The target is peptide-methionine (R)-S-oxide reductase.

Target sequence: MSSPPTSSSPPTSSSLTSSAAADAVQTRSDAEWREILTPDQYRVLREHGTERAGTSCLNAEKRPGVFHCAGCDAPLFVTGTKFESGTGWPSFFDPLDDAVETTVDRSHWMTRTEVHCAHCKGHLGHVFDDGPPPTGLRYCMNGLSLRFEPEA

Starting nanobody (VHH), numbered sequentially along the chain: EVQLVESGGGLVQPGGSLRLSCAASGFTSFDDFNYWVRQAPGKGLEWVATISDSGGRIYYVDSVKGRFTISRDNAKKSLYLQMNSLRAEDTAVYYCARFAVQPGSNNGSPTPSLYRGQGTLVTVSS

All structures and changes in binding described here are computed predictions, not measurements.

In the first round, the p.Phe99Asn + p.Ser105Asn variant is predicted to bind less tightly than the starting design, which remains the baseline. Both positions lie in CDR3, where Phe99 rests on target Gly131 and Pro132, and Ser105 grazes target Thr87, Asp130 and Arg138. The variant cannot be placed reliably on the target. Loss of the aromatic packing is a plausible cause, but the two replacements are not separated.

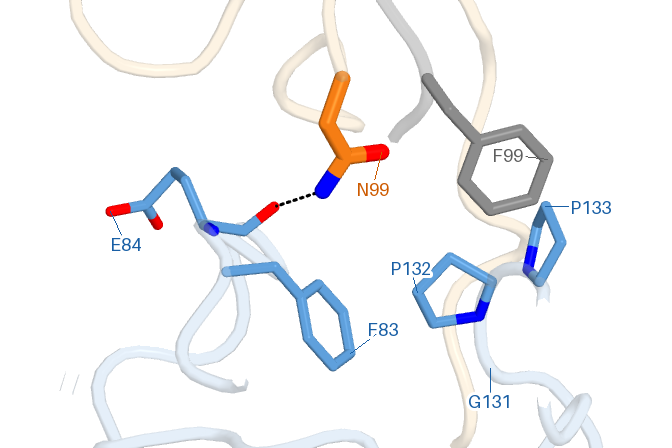
The p.Phe99Asn site near target Phe83, Gly131 and Pro132, with the old side chain gray, the new one orange and target residues blue. Dashes in these pictures mark polar contacts in a single prediction; some don't hold up in repeat predictions, and the text doesn't count them.

Round 2 introduces p.Ser52Tyr, and predicted binding is looser than the baseline's. The small CDR2 serine lies against target Gly80, whereas the tyrosine variant has no dependable bound arrangement. A site so close to the target's main chain may lack room for a ring. Ser52 stays.

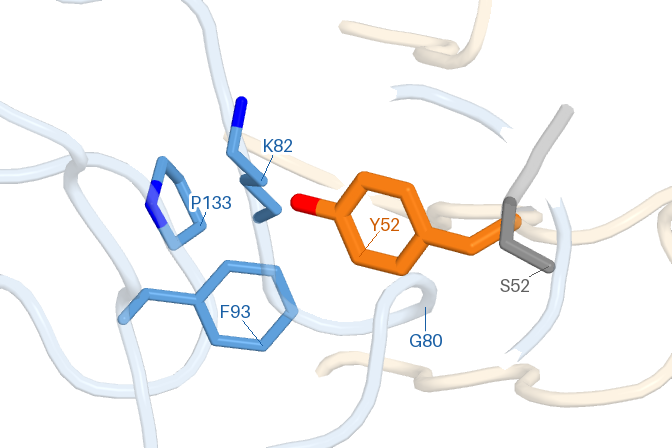
The p.Ser52Tyr variant laid onto the earlier pose, beside target Gly80, Lys82, Phe93 and Pro133.

Adding p.Pro110Gly in round 3 is expected to make binding tighter. Pro110 in CDR3 only brushes target Asp130, while Gly110 hydrogen-bonds to it through the backbone, and binder Pro103 gains contact with target Gly86. Glycine supplies the amide hydrogen that proline lacks, and its small size and flexibility probably let the loop settle against the aspartate. This variant becomes the baseline.

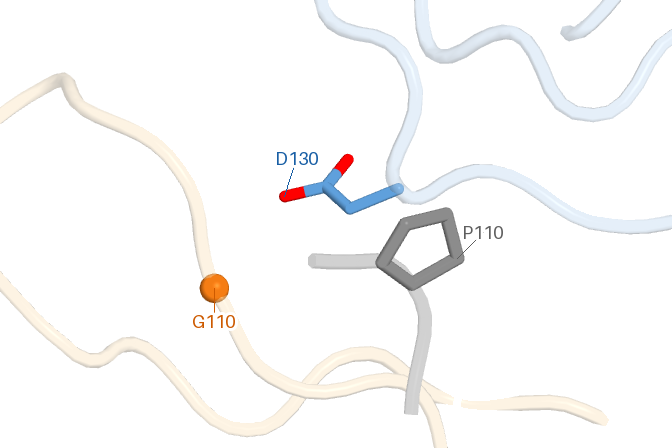
The p.Pro110Gly site beside target Asp130, with the old binder laid onto the new pose.

In round 4 the binder is altered by p.Val101Leu, and its predicted grip tightens greatly. Val101 in CDR3 touches target Ser85 and shares a main-chain hydrogen bond with it. Leu101 gives up that bond but lies against target Asp130 and Arg138 as well as Ser85. The longer side chain seems to fill the space among these polar residues, whose carbon atoms also offer a packing surface. Leu101 is carried forward.

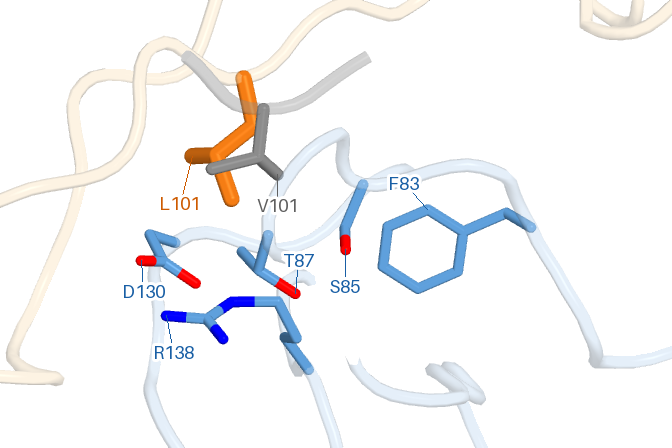
The p.Val101Leu site among target Phe83, Ser85, Thr87, Asp130 and Arg138.

When p.Gly108Ala enters the binder in round 5, predicted affinity roughly holds. Either residue at this CDR3 position hydrogen-bonds to target Arg138 through its backbone, and the added methyl group finds no new partner. The baseline keeps Gly108.

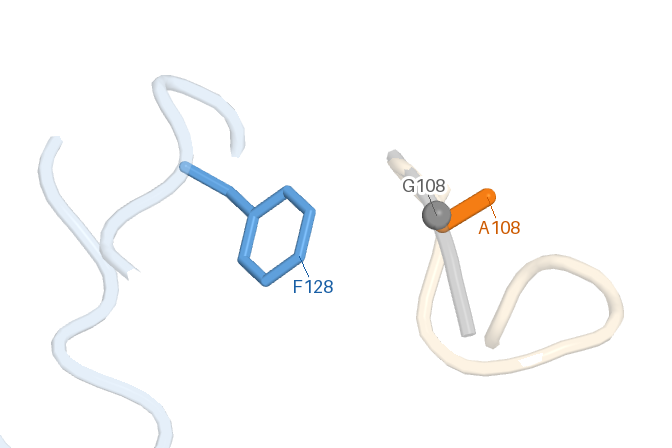
The p.Gly108Ala site near target Phe128.

In round 6, p.Phe99Tyr is expected to lower affinity. Tyrosine preserves the phenylalanine's contacts with target Phe83, Gly131 and Pro132 and adds a hydrogen bond to the backbone of target Asp130, but binder Leu101 loses touch with target Ser85. The new bond may not repay the cost of stripping water from the hydroxyl and disturbing neighboring packing. Phe99 is retained.

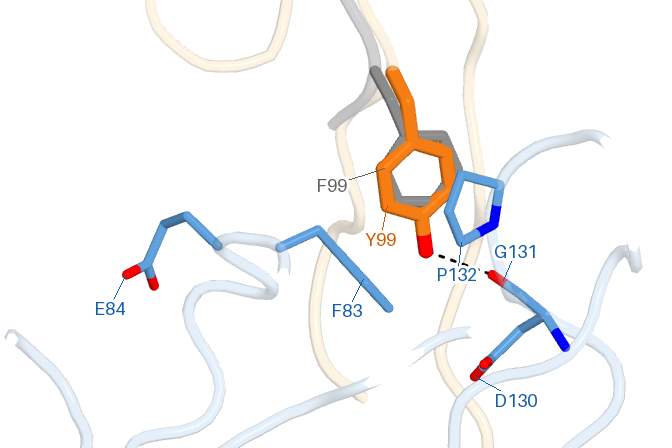
The p.Phe99Tyr site with target Phe83, Asp130, Gly131 and Pro132.

The round 7 variant, p.Thr50Tyr + p.Arg57Tyr, is predicted to bind more tightly than the baseline. In CDR2, Thr50 scarcely reaches target Pro133 and Pro134, whereas Tyr50 meets target Phe93 and hydrogen-bonds to the backbone of Gly80. Arg57 touches only target Gly80; Tyr57 also covers Pro64, Val78 and Thr79 and bonds to the backbone of Gly65. Binder Tyr35 gains a hydrogen bond to the backbone of target Pro133, while binder Ser52 and Tyr59 release target Gly80 and Pro134, respectively. Tyrosine can serve both nonpolar surface and exposed main chain, but neither replacement can be credited alone. Both enter the baseline.

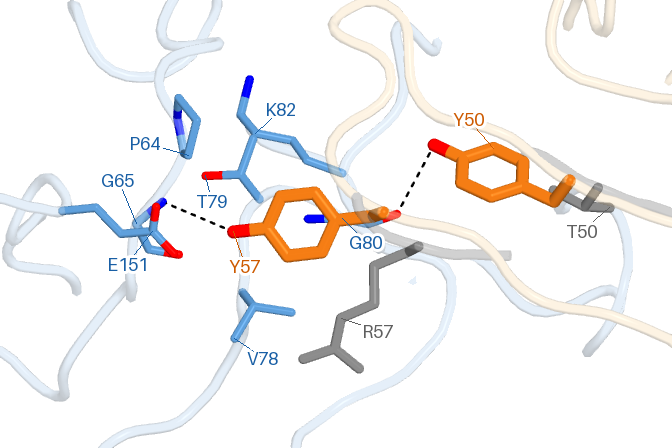
The p.Thr50Tyr + p.Arg57Tyr sites with target Pro64, Gly65, Val78, Thr79 and Gly80.

Round 8 introduces p.Gly108Lys, and predicted binding is practically indistinguishable from the baseline's. The backbone bond to target Arg138 persists. Binder Ser105 gains its own backbone bond to that arginine, and binder Asn106 touches target Trp89 and bonds through its backbone to target Arg112. These extra contacts bring no evident benefit, and Gly108 stays.

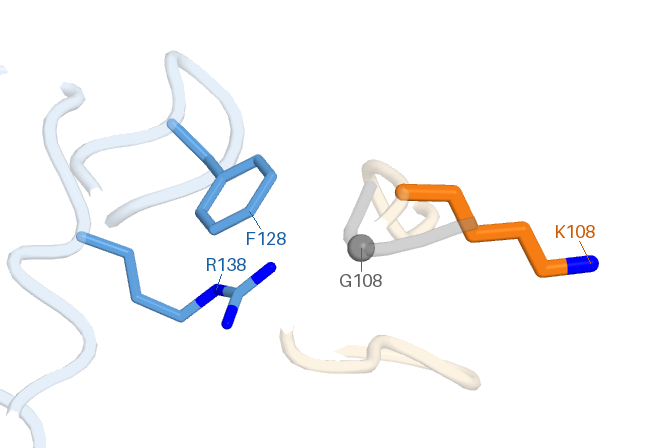
The p.Gly108Lys site beside target Phe128 and Arg138.

Adding p.Phe99Leu + p.Gly110Asn in round 9 is expected to make binding much weaker. Leu99 keeps target Phe83 and Pro132 but loses Gly131. Asn110 retains the backbone bond to target Asp130 and adds a bond to the main chain of Ser85. The binder shifts: its Ser52, Tyr59 and Pro112 gain contact with target Gly80, Pro134 and Pro132, respectively. Meanwhile, its Asp53 loses a salt bridge to target Lys62, and its Tyr57 and Leu101 leave target Thr79 and Asp130. Either losing the flat ring or crowding the loop could drive this rearrangement, and neither replacement is kept.

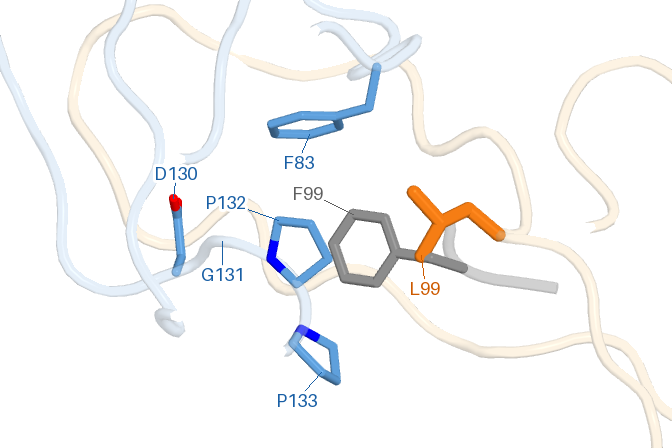
The p.Phe99Leu site with target Phe83 and Asp130 through Pro133.

In round 10 the binder is altered by p.Tyr57Arg + p.Phe99Tyr, and its modelled grip loosens. Arg57 retains only target Gly80 from the tyrosine's broad footprint, and Tyr99 again adds a bond to the backbone of target Asp130. Binder Asp32 forms a salt bridge with target Lys62, and binder Ser52 and Tyr59 regain target Gly80 and Pro134. Tyr99 is unfavorable alone in round 6 and so probably contributes, while the share of Arg57 is unresolved. The baseline stands.

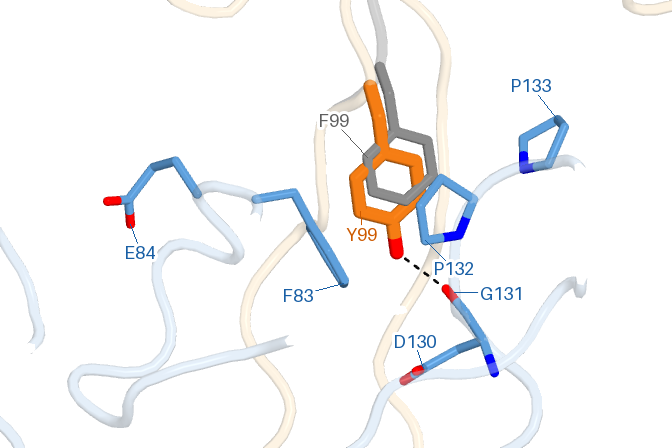
The p.Phe99Tyr site among target Phe83, Glu84 and Asp130 through Pro133.

When p.Leu101Phe + p.Pro112Glu enters the binder in round 11, computed affinity falls sharply. Phe101 keeps the leucine's partners and adds target Thr87, but Glu112 in CDR3 makes no lasting contact where proline rests on target Asp130. Binder Asp53 and Tyr57 also part from target Lys62 and Thr79. The ring may be too bulky, or the new carboxylate may be repelled by Asp130; the pair cannot distinguish these explanations. Both are dropped.

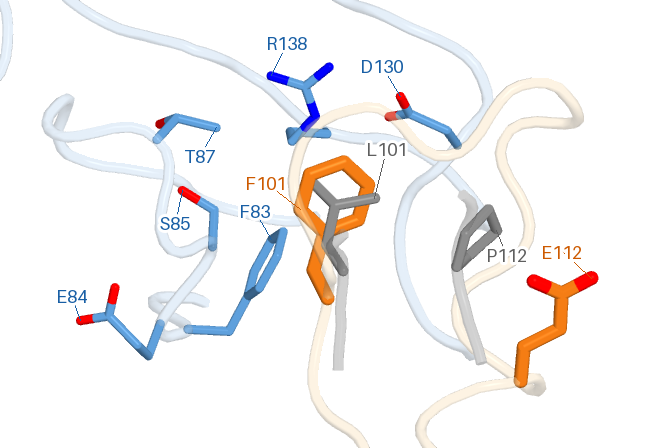
The p.Leu101Phe + p.Pro112Glu sites with target Ser85, Thr87, Asp130 and Arg138.

In round 12, p.Tyr35Ile + p.Leu114Tyr is expected to lower affinity. Ile35 in CDR1 still touches target Pro133 but cannot make the tyrosine's hydrogen bond to its backbone. Tyr114 in CDR3 settles on the same proline, which Leu114 only skims. Binder Tyr59 regains target Pro134, but binder Tyr50 loses its bond to target Gly80, and binder Asp53 and Tyr57 again leave target Lys62 and Thr79. The added packing apparently fails to offset the lost polar contacts, and the baseline is unchanged.

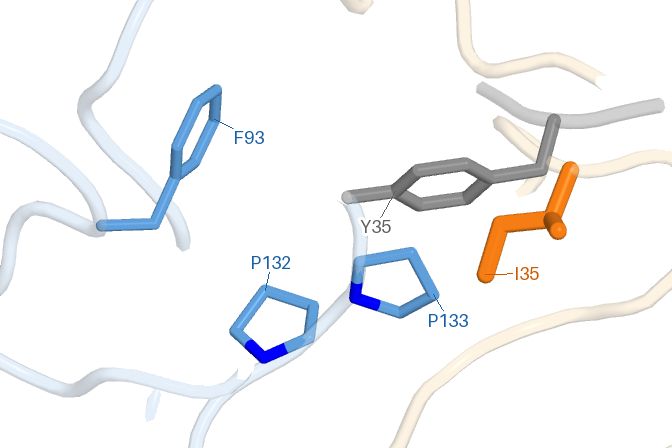
The p.Tyr35Ile site near target Phe93, Pro132 and Pro133.

The round 13 variant, p.Tyr57Arg + p.Asn106Asp, is predicted to bind more tightly than the baseline. Arg57 gives up target Pro64, Gly65, Val78 and Thr79, keeping Gly80, while binder Ser52 and Tyr59 recover target Gly80 and Pro134. Neither asparagine nor aspartate at CDR3 position 106 holds a steady contact. The contacts do not clearly explain the gain, although the outcome shows that the wider footprint of Tyr57 is dispensable here. Both replacements are carried forward.

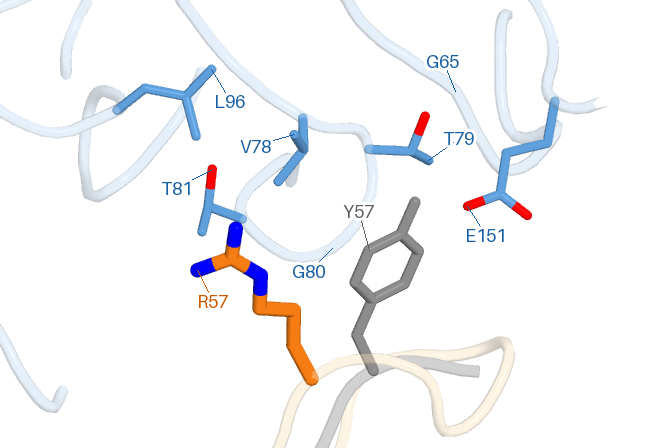
The p.Tyr57Arg site with target Gly65, Val78, Thr79 and Gly80.

Round 14 introduces p.Gly110Val, and predicted binding is far looser than the baseline's. Valine keeps the backbone bond to target Asp130 and adds packing against Asp130 and Arg138. However, binder Leu101 trades target Asp130 for Phe83, and binder Phe99 trades target Phe83 and Gly131 for Pro133. Binder Tyr59 gains a hydrogen bond to target Asp94. The branched side chain probably pushes its CDR3 neighbors out of their preferred places, so Gly110 stays.

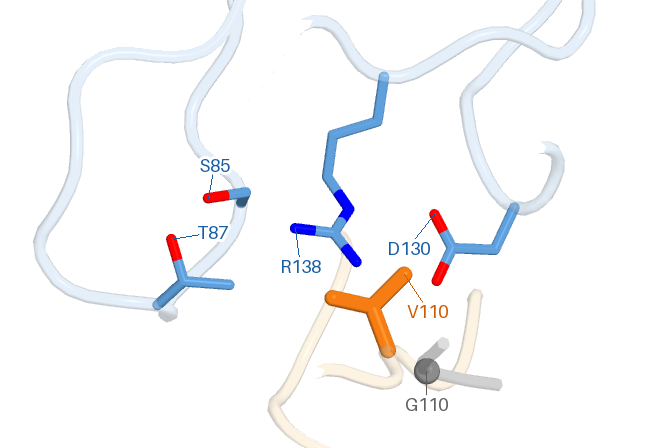
The p.Gly110Val site among target Ser85, Thr87, Asp130 and Arg138.

Adding p.Asn107Gln in round 15 leaves predicted binding essentially no different. Both amide side chains at this CDR3 position lean on target Met110, and the extra methylene reaches nothing new. Asn107 is retained.

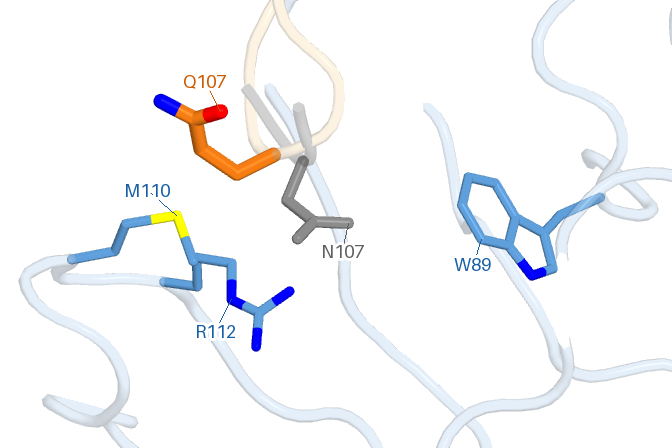
The p.Asn107Gln site with target Trp89, Met110 and Arg112.

The best design overall is the round 13 variant, which differs from the start by p.Thr50Tyr + p.Val101Leu + p.Asn106Asp + p.Pro110Gly. It is predicted to bind far more tightly than the start, with a confidently modelled interface.

Final sequence: EVQLVESGGGLVQPGGSLRLSCAASGFTSFDDFNYWVRQAPGKGLEWVAYISDSGGRIYYVDSVKGRFTISRDNAKKSLYLQMNSLRAEDTAVYYCARFALQPGSDNGSGTPSLYRGQGTLVTVSS

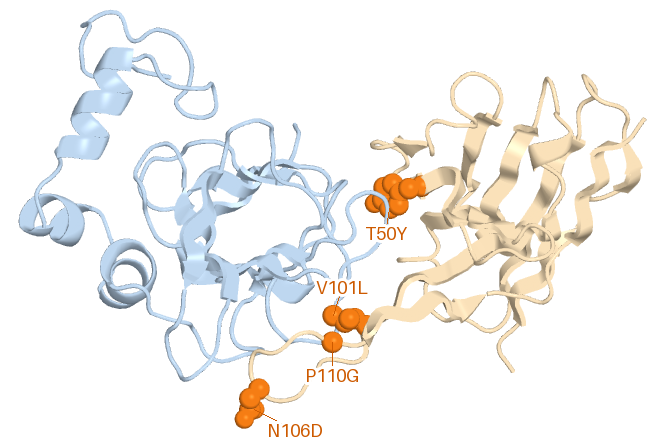
The whole final complex, with the target pale blue, the binder pale orange and the side chains that differ from the start as orange spheres.

The predictions favor a binder whose CDR3 fits closely around target Asp130 through Pro132. The clearest preferences, each supported by a single replacement, are leucine at 101, long enough to span target Ser85, Asp130 and Arg138; glycine at 110, offering a backbone amide without bulk; and phenylalanine at 99, laying a ring with no hydroxyl against target Phe83, Gly131 and Pro132. Binder positions 107 and 108 tolerate the replacements tried.

Outside CDR3, the favored design sets aromatic Tyr35, Trp47, Tyr50 and Tyr59 against the patch formed by target Phe93, Pro133 and Pro134, with Tyr35 and Tyr50 also bonding to the target's main chain. It keeps a small Ser52 beside target Gly80 and presents acidic Asp32 and Asp53 to target Lys62. Support for binder Tyr35, Tyr50, Arg57, Asp106 and Pro112 comes only from paired replacements. The predictions disfavor tyrosine at 52 or 99 and proline or valine at 110 and, less conclusively, smaller residues at 99, phenylalanine at 101 and an acid at 112. They do not reward extra contacts that come at the expense of the packing of binder Phe99 and Leu101.